The target is a YceI family protein from Chitinophagaceae.

Target sequence: MTRINPFRLLIALPLIFAATTISAQPVHKTASYEIVLKGTSNLHDWSMKAAGAGLEANFTVLPTKIASVNPPMIFNLPVKSLKSNESSMDSRAYNALNANKFPNITFRLVSAVTGAATGNHAPVRANGQLTISGTTRDIVLNATTVTNPDGSVQITGTQTIRFSEYGLKAPSFMLGALRCGDELTITYNVRFN

Starting nanobody, numbered sequentially: QVQLVESGGGLVQAGGSLKVSCAASGRTLSNQPVAWFRQAPGKEREFVSGILSGGSTFYADSVKGRFTISRDNTKNTVSLQMDSLKPEDTAVYYCAAEFLIETEDGGSVEYYYWGQGTQVTVSS

The predicted pose of the binder on its target:
């Protein structure tokens, strides 16, 4: 018993465990965003853009990726923040989206799964609920995340939806001369700092 | 009250050119979408060309490449330059403008105003 001291062995064991511990921490972040809507018509393609700040989300972060996105996360996009180069087009979009009654487009996160990182890039598959003009639909967002050394996270992706999925008719203007296609492409670029 | 007046119609030989203009009184056209429509005898009114508030233009396929819509904010007019005219371009040409009127609840409604039309006749 004098050749191996139990006290010396116990002291060595705690030091080994302490050297190997790595943990993820919840991090509250605020976001800035840019959203681009693109669509078609019988005459030409069109686009609208919105930008803003003050979105909040909670993440669990590892050194090289986001480990999880923690519900609830709700993104409210004011409909009247959507702008094109044409003020008359903006007003038509607000009427078509019934913006006075439903002032926001809302995305509510339900769950998200992060994939394997390649460098500081990782895919995220987010299940959520998108509400437009009072109609809610389940959607899946497939996004790319970039984690930066300063702790910021960039999230980008593209999603296609249809007016008809939300109980809306695609807009027509100028007494039917300009008729928009049913499909919208949403490109989002969100930066959490 | 908004009034729209078309001018510049007339008789022209096939292959010739003509310019029709739409002038507004009572309100400016500078921020308004404006479109040209035409109606030949026995036919339904059809879209010809339009110009949006930011200057984007669009054309019916039958006139694309021959007609040019333009806006002159100093004259409060929208004009349609019609080149390479064909007998099938013979019609009454109408301008239409859309104005947004604020409602009491802070929303807006779209009102369409029409001119009386100007006759364009293309002879062979």
């Amino acid at each position: 018993m004098t050749r191996i001291n139990p006290f010396r062995l116990l002291i060595a064991l705690p030091l080994i465990f302490a050297a190997t511990t790595i943990s993820a921490q919840p991090v509250h972040k605020t976001a800035s965003y840019e959203i681009v809507l693109k669509g078609t018509s019988n005459l030409h393609d069109w686009s609208m853009k919105a930008a803003g700040a003050g979105l909040e989300a909670n993440f669990t972060v590892l050194p090289t990726k986001i480990a999880s996105v923690n519900p609830p996360m709700i993104f409210n996009l004011p409909v009247k923040s959507l702008k094109s180069n044409e003020s008359s087009m903006d007003s038509r979009a607000y009427n078509a989206l019934n913006a006075n009654k439903f002032p926001n487009i809302t995305f509510r996160l339900v769950s998200a799964v992060t994939g394997a990182a390649t460098g500081n890039h990782a895919p995220v598959r987010a299940n959520g609920q998108l509400t437009i003009s009072g109609t809610t639909r389940d959607i899946v967002l497939n996004a790319t995340t970039v984690t930066n050394p300063d702790g910021s996270v960039q999230i980008t992706g593209t999603q296609t939806i249809r007016f008809s999925e939300y109980g809306l008719k695609a807009p027509s203007f100028m007494l039917g001369a300009l008729r928009c296609g049913d499909e919208l492409t949403i490109t989002y670029n969100v930066r959490f700092n | 009250q908004v009034q729209l007046v078309e001018s510049g119609g007339g008789l022209v030989q096939a292959g010739g050119s003509l310019k029709v203009s739409c002038a507004a009184s009572g309100r400016t056209l500078s921020n308004q979408p404006v479109a040209w429509f035409r109606q030949a005898p026995g036919k339904e009114r059809e879209f010809v060309s339009g110009i949006l508030s930011g200057g984007s233009t669009f054309y019916a396929d039958s006139v694309k490449g021959r007609f040019t819509i333009s806006r002159d904010n100093t004259k409060n007019t929208v004009s349609l330059q019609m080149d390479s005219l064909k007998p099938e371009d013979t019609a009454v040409y109408y301008c239409a403008a859309e104005f947004l009127i604020e409602t009491e609840d802070g929303g807006s409604v779209e009102y369409y105003y029409w001119g009386q039309g100007t006759q364009v006749t293309v002879s062979s």

All structures and binding outcomes here are computed predictions, not measurements.

## Step 1: L52P and G106R

The binder's CDR2 Leu52 rests against target Glu86, and its CDR3 Gly106 grazes target Asn100. Where does this variant land relative to the starting design?

Below it, by prediction, so both substitutions are dropped. No reliable pose emerges; proline may distort CDR2, though either change could be responsible.

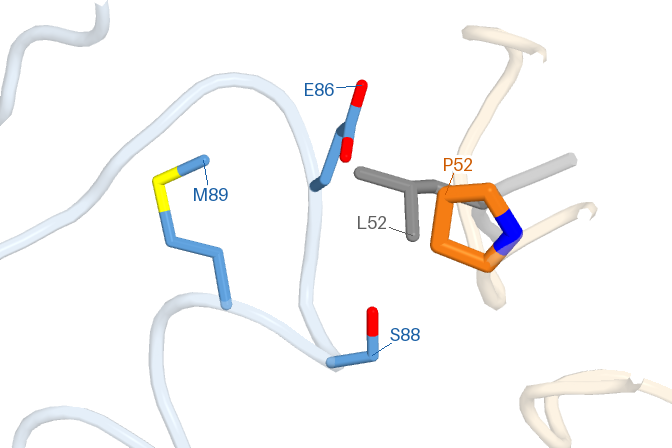
L52P near target Glu86, Ser88 and Met89, with the old side chain gray, the new orange and target residues blue. These views use one predicted model apiece and draw its polar contacts as dashes; the text follows the consensus of the predictions, so the two can differ.

## Step 2: F58W and S108G

CDR2 Phe58 lies against target Leu43 and His44, while CDR3 Ser108 brushes target Asn95. Do these substitutions affect binding?

They seem to: predicted binding improves, and both are kept. Trp58 meets target Leu43, Met174 and Leu178, and Gly108's backbone hydrogen-bonds to Asn95. Either the nonpolar packing or the new bond could help.

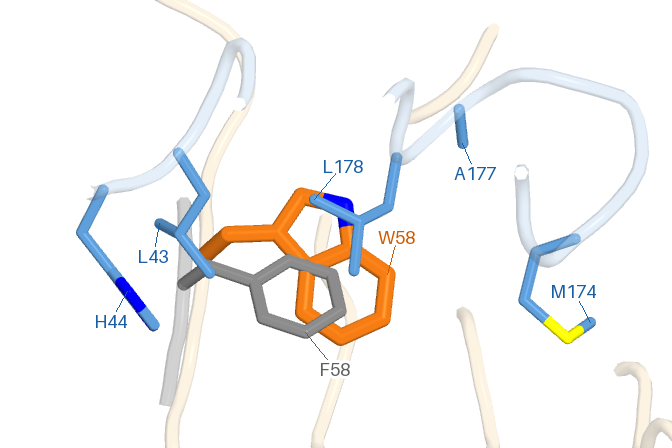
F58W near target Leu43, His44, Met174 and Leu178.

## Step 3: S53H and T57I

In CDR2, Ser53 hydrogen-bonds to target Glu86 and Ser88, and Thr57 skims target Leu43. How would these substitutions change the interaction?

They would be expected to weaken it, so neither stays. His53 contacts Ser88 without serine's bonds, Ile57 makes no lasting contact, and binder Gly54 loses its bond to Glu86. Histidine probably crowds this turn.

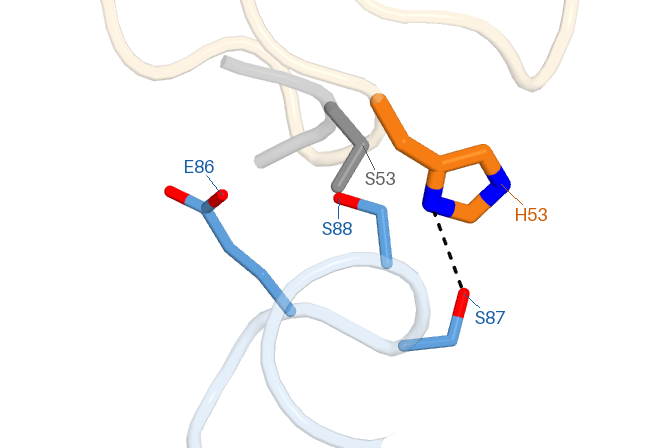
S53H beside target Glu86, Ser87 and Ser88.

## Step 4: G54H and E98H

Binder Gly54's backbone bonds to target Glu86; CDR3 Glu98 forms a salt bridge with target Arg92 and bonds to target Met174's backbone. Will the target be bound less tightly afterward?

Yes, less tightly in the prediction, and both are discarded. With no dependable pose, contacts cannot explain why.

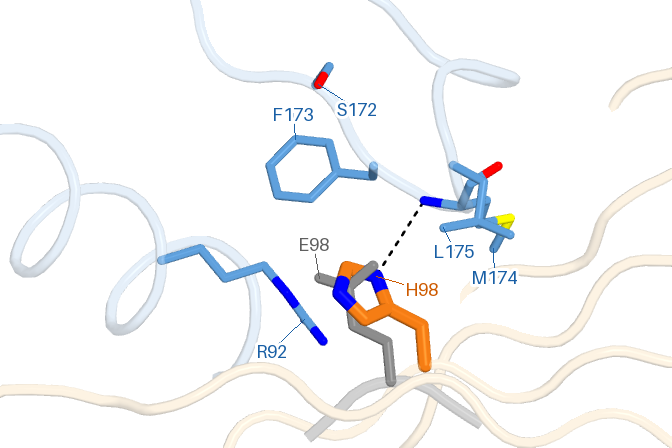
E98H near target Arg92, Phe173 and Met174.

## Step 5: L52Y and G108Y

Binder Leu52 touches target Glu86 and Leu178, and Gly108 bonds to target Asn95. Where does this variant land relative to the best design so far?

Below it, as computed; neither is kept. Tyr52 trades Leu178 for target His44 and Phe173, while Tyr108 leans on target Ser91 and Asn95 without the bond. That loss, or a hydroxyl in nonpolar surroundings, may hurt.

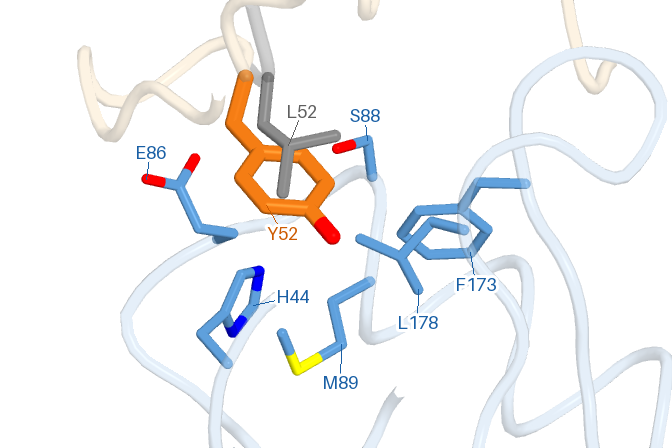
L52Y among target His44, Glu86, Phe173 and Leu178.

## Step 6: P33D and S56G

CDR1 Pro33 sits against target Ser88, Phe173 and Met174, and CDR2 Ser56 hydrogen-bonds to target Glu86. Does this pair affect binding?

It seems to: modelled binding weakens, and the pair is dropped. Asp33 bonds to Ser88 but gives up the nonpolar contacts, and Gly56 loses the Glu86 bond. Both losses plausibly matter.

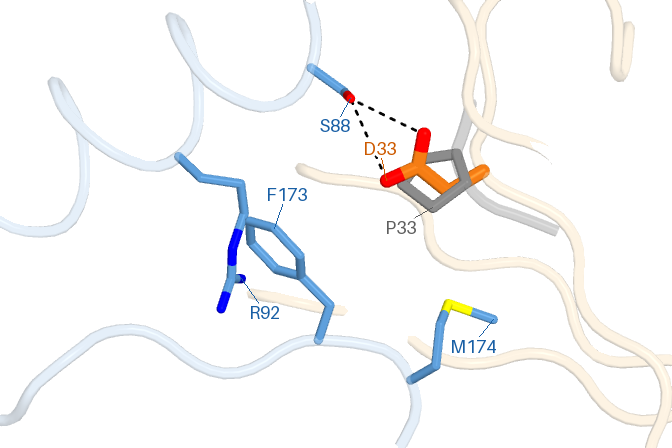
P33D near target Ser88, Phe173 and Met174.

## Step 7: P33I and L52F

Binder Pro33 contacts target Ser88, Phe173 and Met174, while Leu52 meets target Glu86 and Leu178. How would these substitutions change the interaction?

They are predicted to strengthen it, and both carry forward. Ile33 keeps proline's partners, while Phe52 adds target Met89 and Phe173. The ring probably fills this hydrophobic patch more fully.

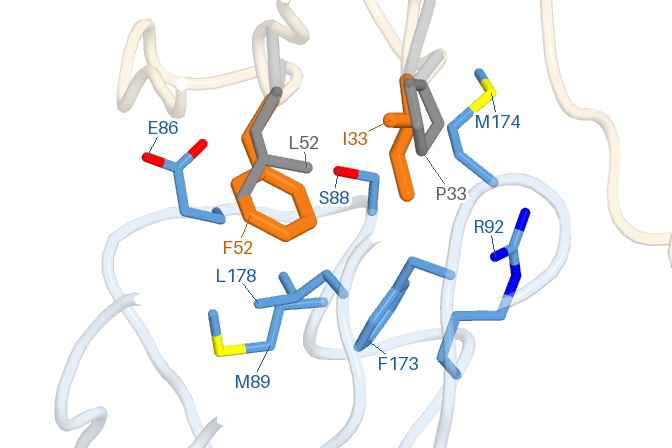
L52F and P33I near target Met89, Phe173, Met174 and Leu178.

## Step 8: S53K and A96S

Binder Ser53 hydrogen-bonds to target Glu86, Ser87 and Ser88; CDR3 Ala96 just reaches target Met174. Will the target be bound less tightly afterward?

Yes, far less tightly by prediction, so neither stays. Lys53 only grazes Glu86 and Ser87, and Ser96 has no stable contact. Losing Ser53's bonding network is the likelier cause.

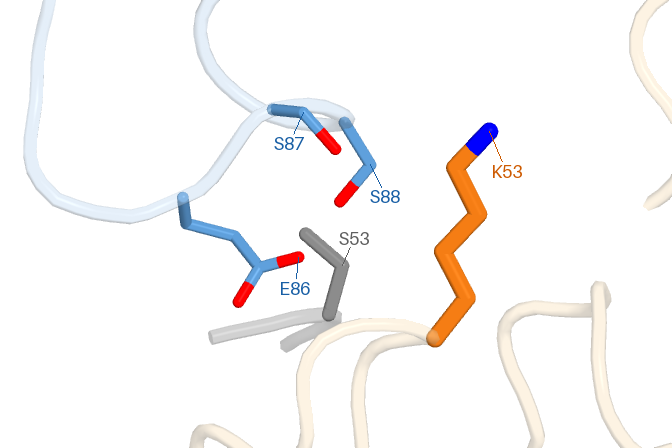
S53K beside target Glu86, Ser87 and Ser88.

## Step 9: L100Q and Y112S

In CDR3, Leu100 lies along the target's helical Ser91, Arg92 and Asn95, and Tyr112 covers target Met174 and Leu175. Where does this variant land?

Below the best design so far in the prediction, so it is set aside. Gln100 hydrogen-bonds to Ser91, but Ser112 loses touch. The new bond probably cannot replace the lost packing.

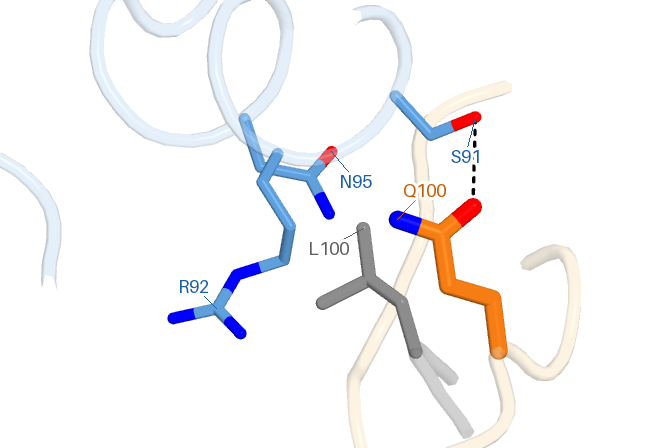
L100Q beside target Ser91, Arg92 and Asn95.

## Step 10: S53N and Y112W

Binder Ser53 bonds to target Glu86 through Ser88, and Tyr112 to target Leu175's backbone. Do these substitutions affect binding?

They seem to: computed binding weakens, and both are dropped. Asn53 bonds to the target serines but not Glu86; Trp112 contacts target Met174 and Leu175 without tyrosine's bond. The larger side chains may upset hydrogen-bond geometry.

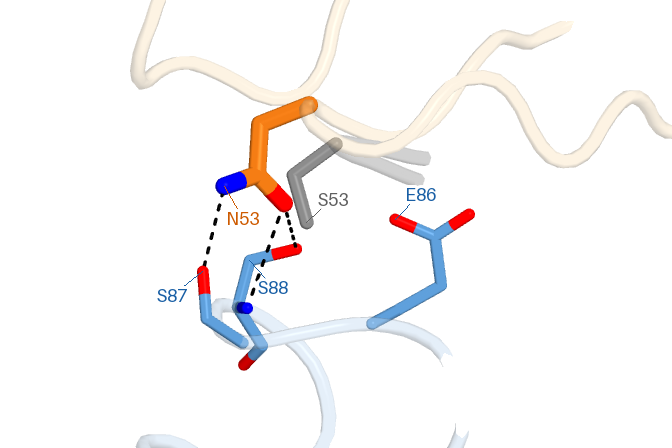
S53N beside target Glu86, Ser87 and Ser88.

## Step 11: N31L and G108H

CDR1 Asn31 brushes target Ser87 and Ser88, and binder Gly108 bonds to target Asn95. How would this pair change the interaction?

It likely wouldn't, the prediction suggests, and neither is adopted. Leu31 remains peripheral, while His108 rests on Asn95 and preserves the backbone bond, perhaps explaining the tolerance.

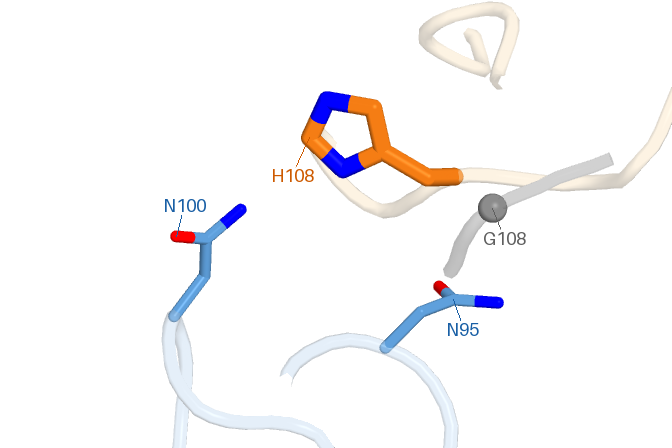
G108H near target Asn95 and Asn100.

## Step 12: I33P and E98G

Binder Ile33 touches target Ser88, Phe173 and Met174, while Glu98 links target Arg92 and Met174. Will the target be bound less tightly afterward?

Yes, predicted binding is far weaker, and both are discarded. No trustworthy pose results. Earlier designs tolerate Pro33, so suspicion leans toward Gly98, which may loosen CDR3.

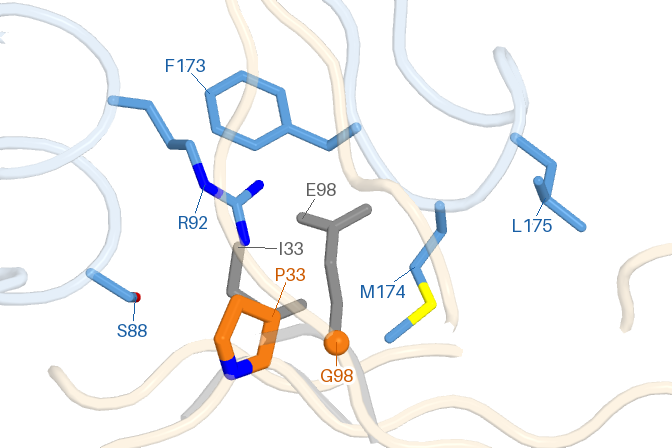
E98G and I33P laid onto the earlier design's pose, near target Ser88, Arg92 and Met174.

## Step 13: N31T and F52L

Binder Asn31 skims target Ser87 and Ser88; Phe52 nestles among target Glu86, Met89, Phe173 and Leu178. Where does this variant land?

Below the best design so far, as modelled, so neither stays. Thr31 remains marginal, and Leu52 retains only Glu86, suggesting that the ring's hydrophobic reach matters.

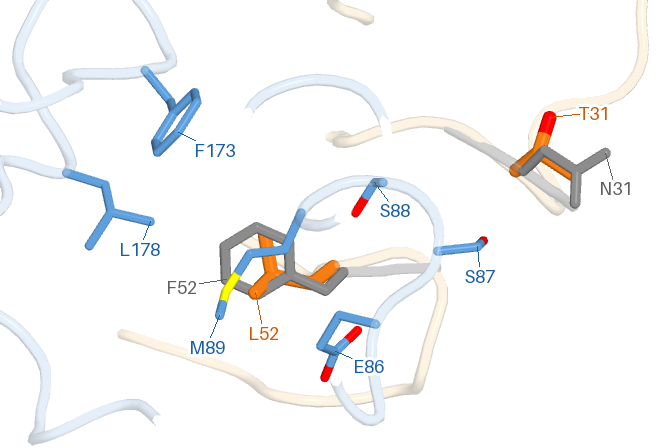
F52L and N31T near target Glu86, Ser88, Met89 and Leu178.

## Step 14: I33R and E98A

Binder Ile33 adjoins target Ser88, Phe173 and Met174, and Glu98 pairs with target Arg92. Do these substitutions affect binding?

They seem to: predicted binding weakens sharply, and both are dropped. The pose is unresolved, but adding positive charge and removing negative charge near Arg92 could be repulsive.

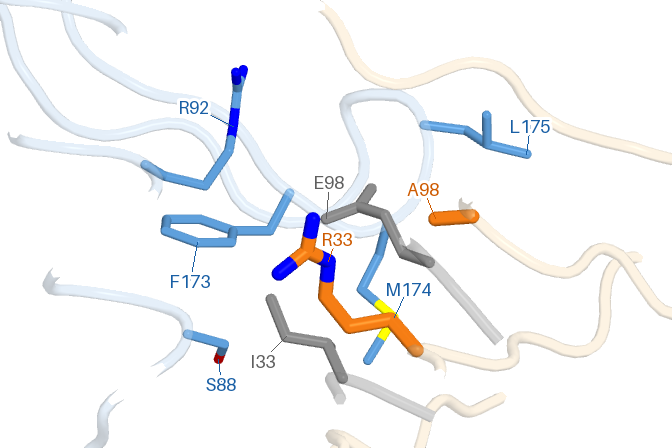
I33R and E98A near target Arg92, Phe173 and Met174.

## Step 15: E102D and E110D

In CDR3, Glu102 hydrogen-bonds to target Asn100, and Glu110 leans on target Arg92. How would shortening both change the interaction?

It is expected to weaken it, so neither is kept. Asp102 scarcely reaches Asn100, and Asp110 only brushes target Ser172. Aspartate keeps the charge but apparently lacks the reach.

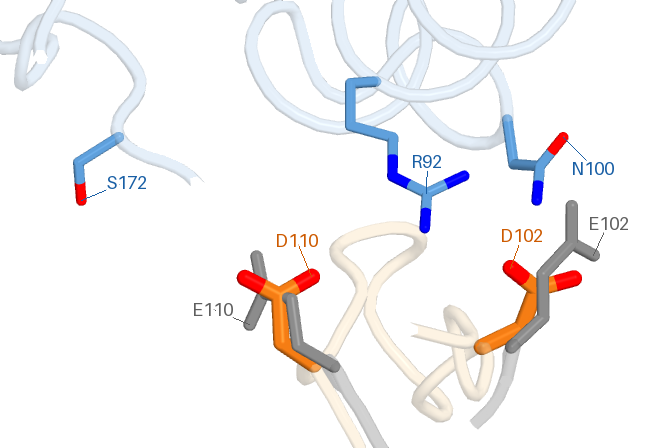
E110D and E102D near target Arg92, Asn100 and Ser172.

## Step 16: T57G and W58F

Binder Thr57 grazes target His44, and Trp58 contacts target Leu43, Met174 and Leu178. Will the target be bound less tightly afterward?

No, more tightly by prediction, and both carry forward. Gly57 makes no consistent contact, Phe58 retains both leucines, and binder Asn31 gains a bond to target Ser87. The contacts offer no clear explanation, though glycine might let CDR2 resettle.

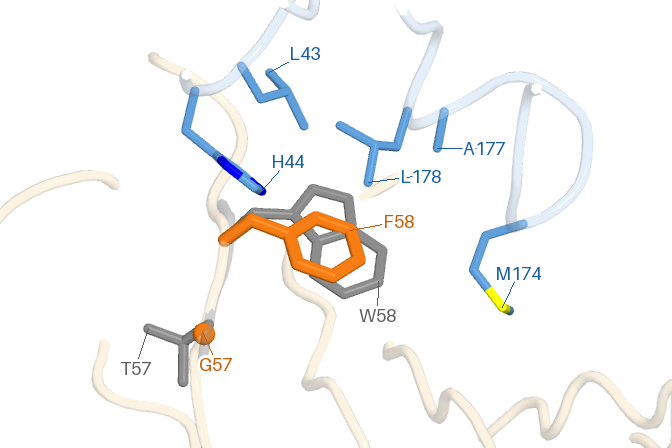
W58F and T57G near target Leu43, His44, Met174 and Leu178.

## Step 17: S56T and E98S

Binder Ser56 bonds to target Glu86, and Glu98 to target Arg92 and Met174. Where does this variant land?

On par with the best design so far, as computed; neither is adopted. Thr56 preserves serine's bonds. Ser98 loses the Arg92 salt bridge, but binder Glu110 forms one, probably compensating.

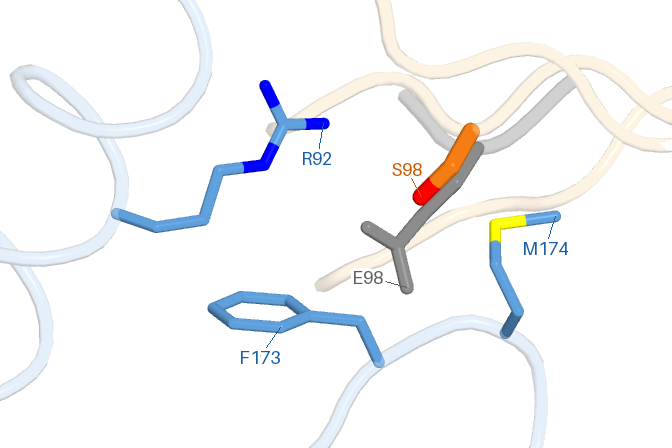
E98S near target Arg92, Phe173 and Met174.

## Step 18: E98S and Y111E

Binder Glu98 pairs with target Arg92, while CDR3 Tyr111 has no regular target partner. Do these substitutions affect binding?

They don't appear to in the prediction, and neither is kept. Glu111 stays uninvolved, Ser98 keeps its backbone bond to Arg92, and binder Glu110 again supplies the salt bridge, suggesting either glutamate can serve.

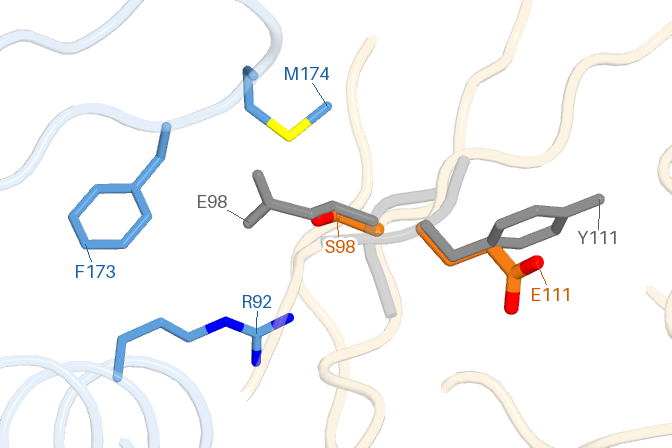
E98S and Y111E with target Arg92, Phe173 and Met174.

## What this target wants

The overall best design, from step 16, carries P33I, L52F, T57G and S108G. It is predicted to bind far better than the start, with moderate confidence in its interface.

Final sequence: QVQLVESGGGLVQAGGSLKVSCAASGRTLSNQIVAWFRQAPGKEREFVSGIFSGGSGFYADSVKGRFTISRDNTKNTVSLQMDSLKPEDTAVYYCAAEFLIETEDGGGVEYYYWGQGTQVTVSS

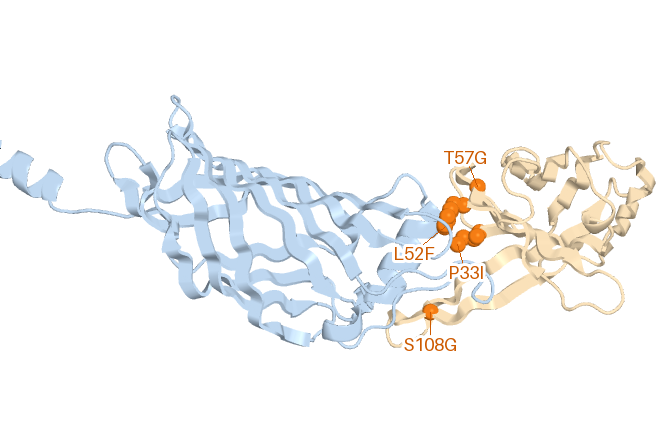
The final complex, target pale blue and binder pale orange, with side chains that differ from the start as orange spheres.

Because substitutions come in pairs, individual preferences are inferences. The predictions favor small CDR2 residues that hydrogen-bond to target Glu86 through Ser88: Ser53, Gly54, and serine or threonine at 56. Around the target's hydrophobic Leu43, Met89, Phe173, Met174, Leu175 and Leu178, they favor binder Ile33, Phe52, Tyr112 and an aromatic residue at 58, best as phenylalanine beside Gly57. Along the target helix, they favor binder Leu100, a glutamate that reaches target Arg92, and a backbone bond from position 108 to target Asn95.

They argue against larger residues at binder position 53, charge at 33, proline or tyrosine at 52, and shortening Glu102 and Glu110 together. At 98, serine is tolerated, whereas variants carrying histidine, glycine or alanine fare worse.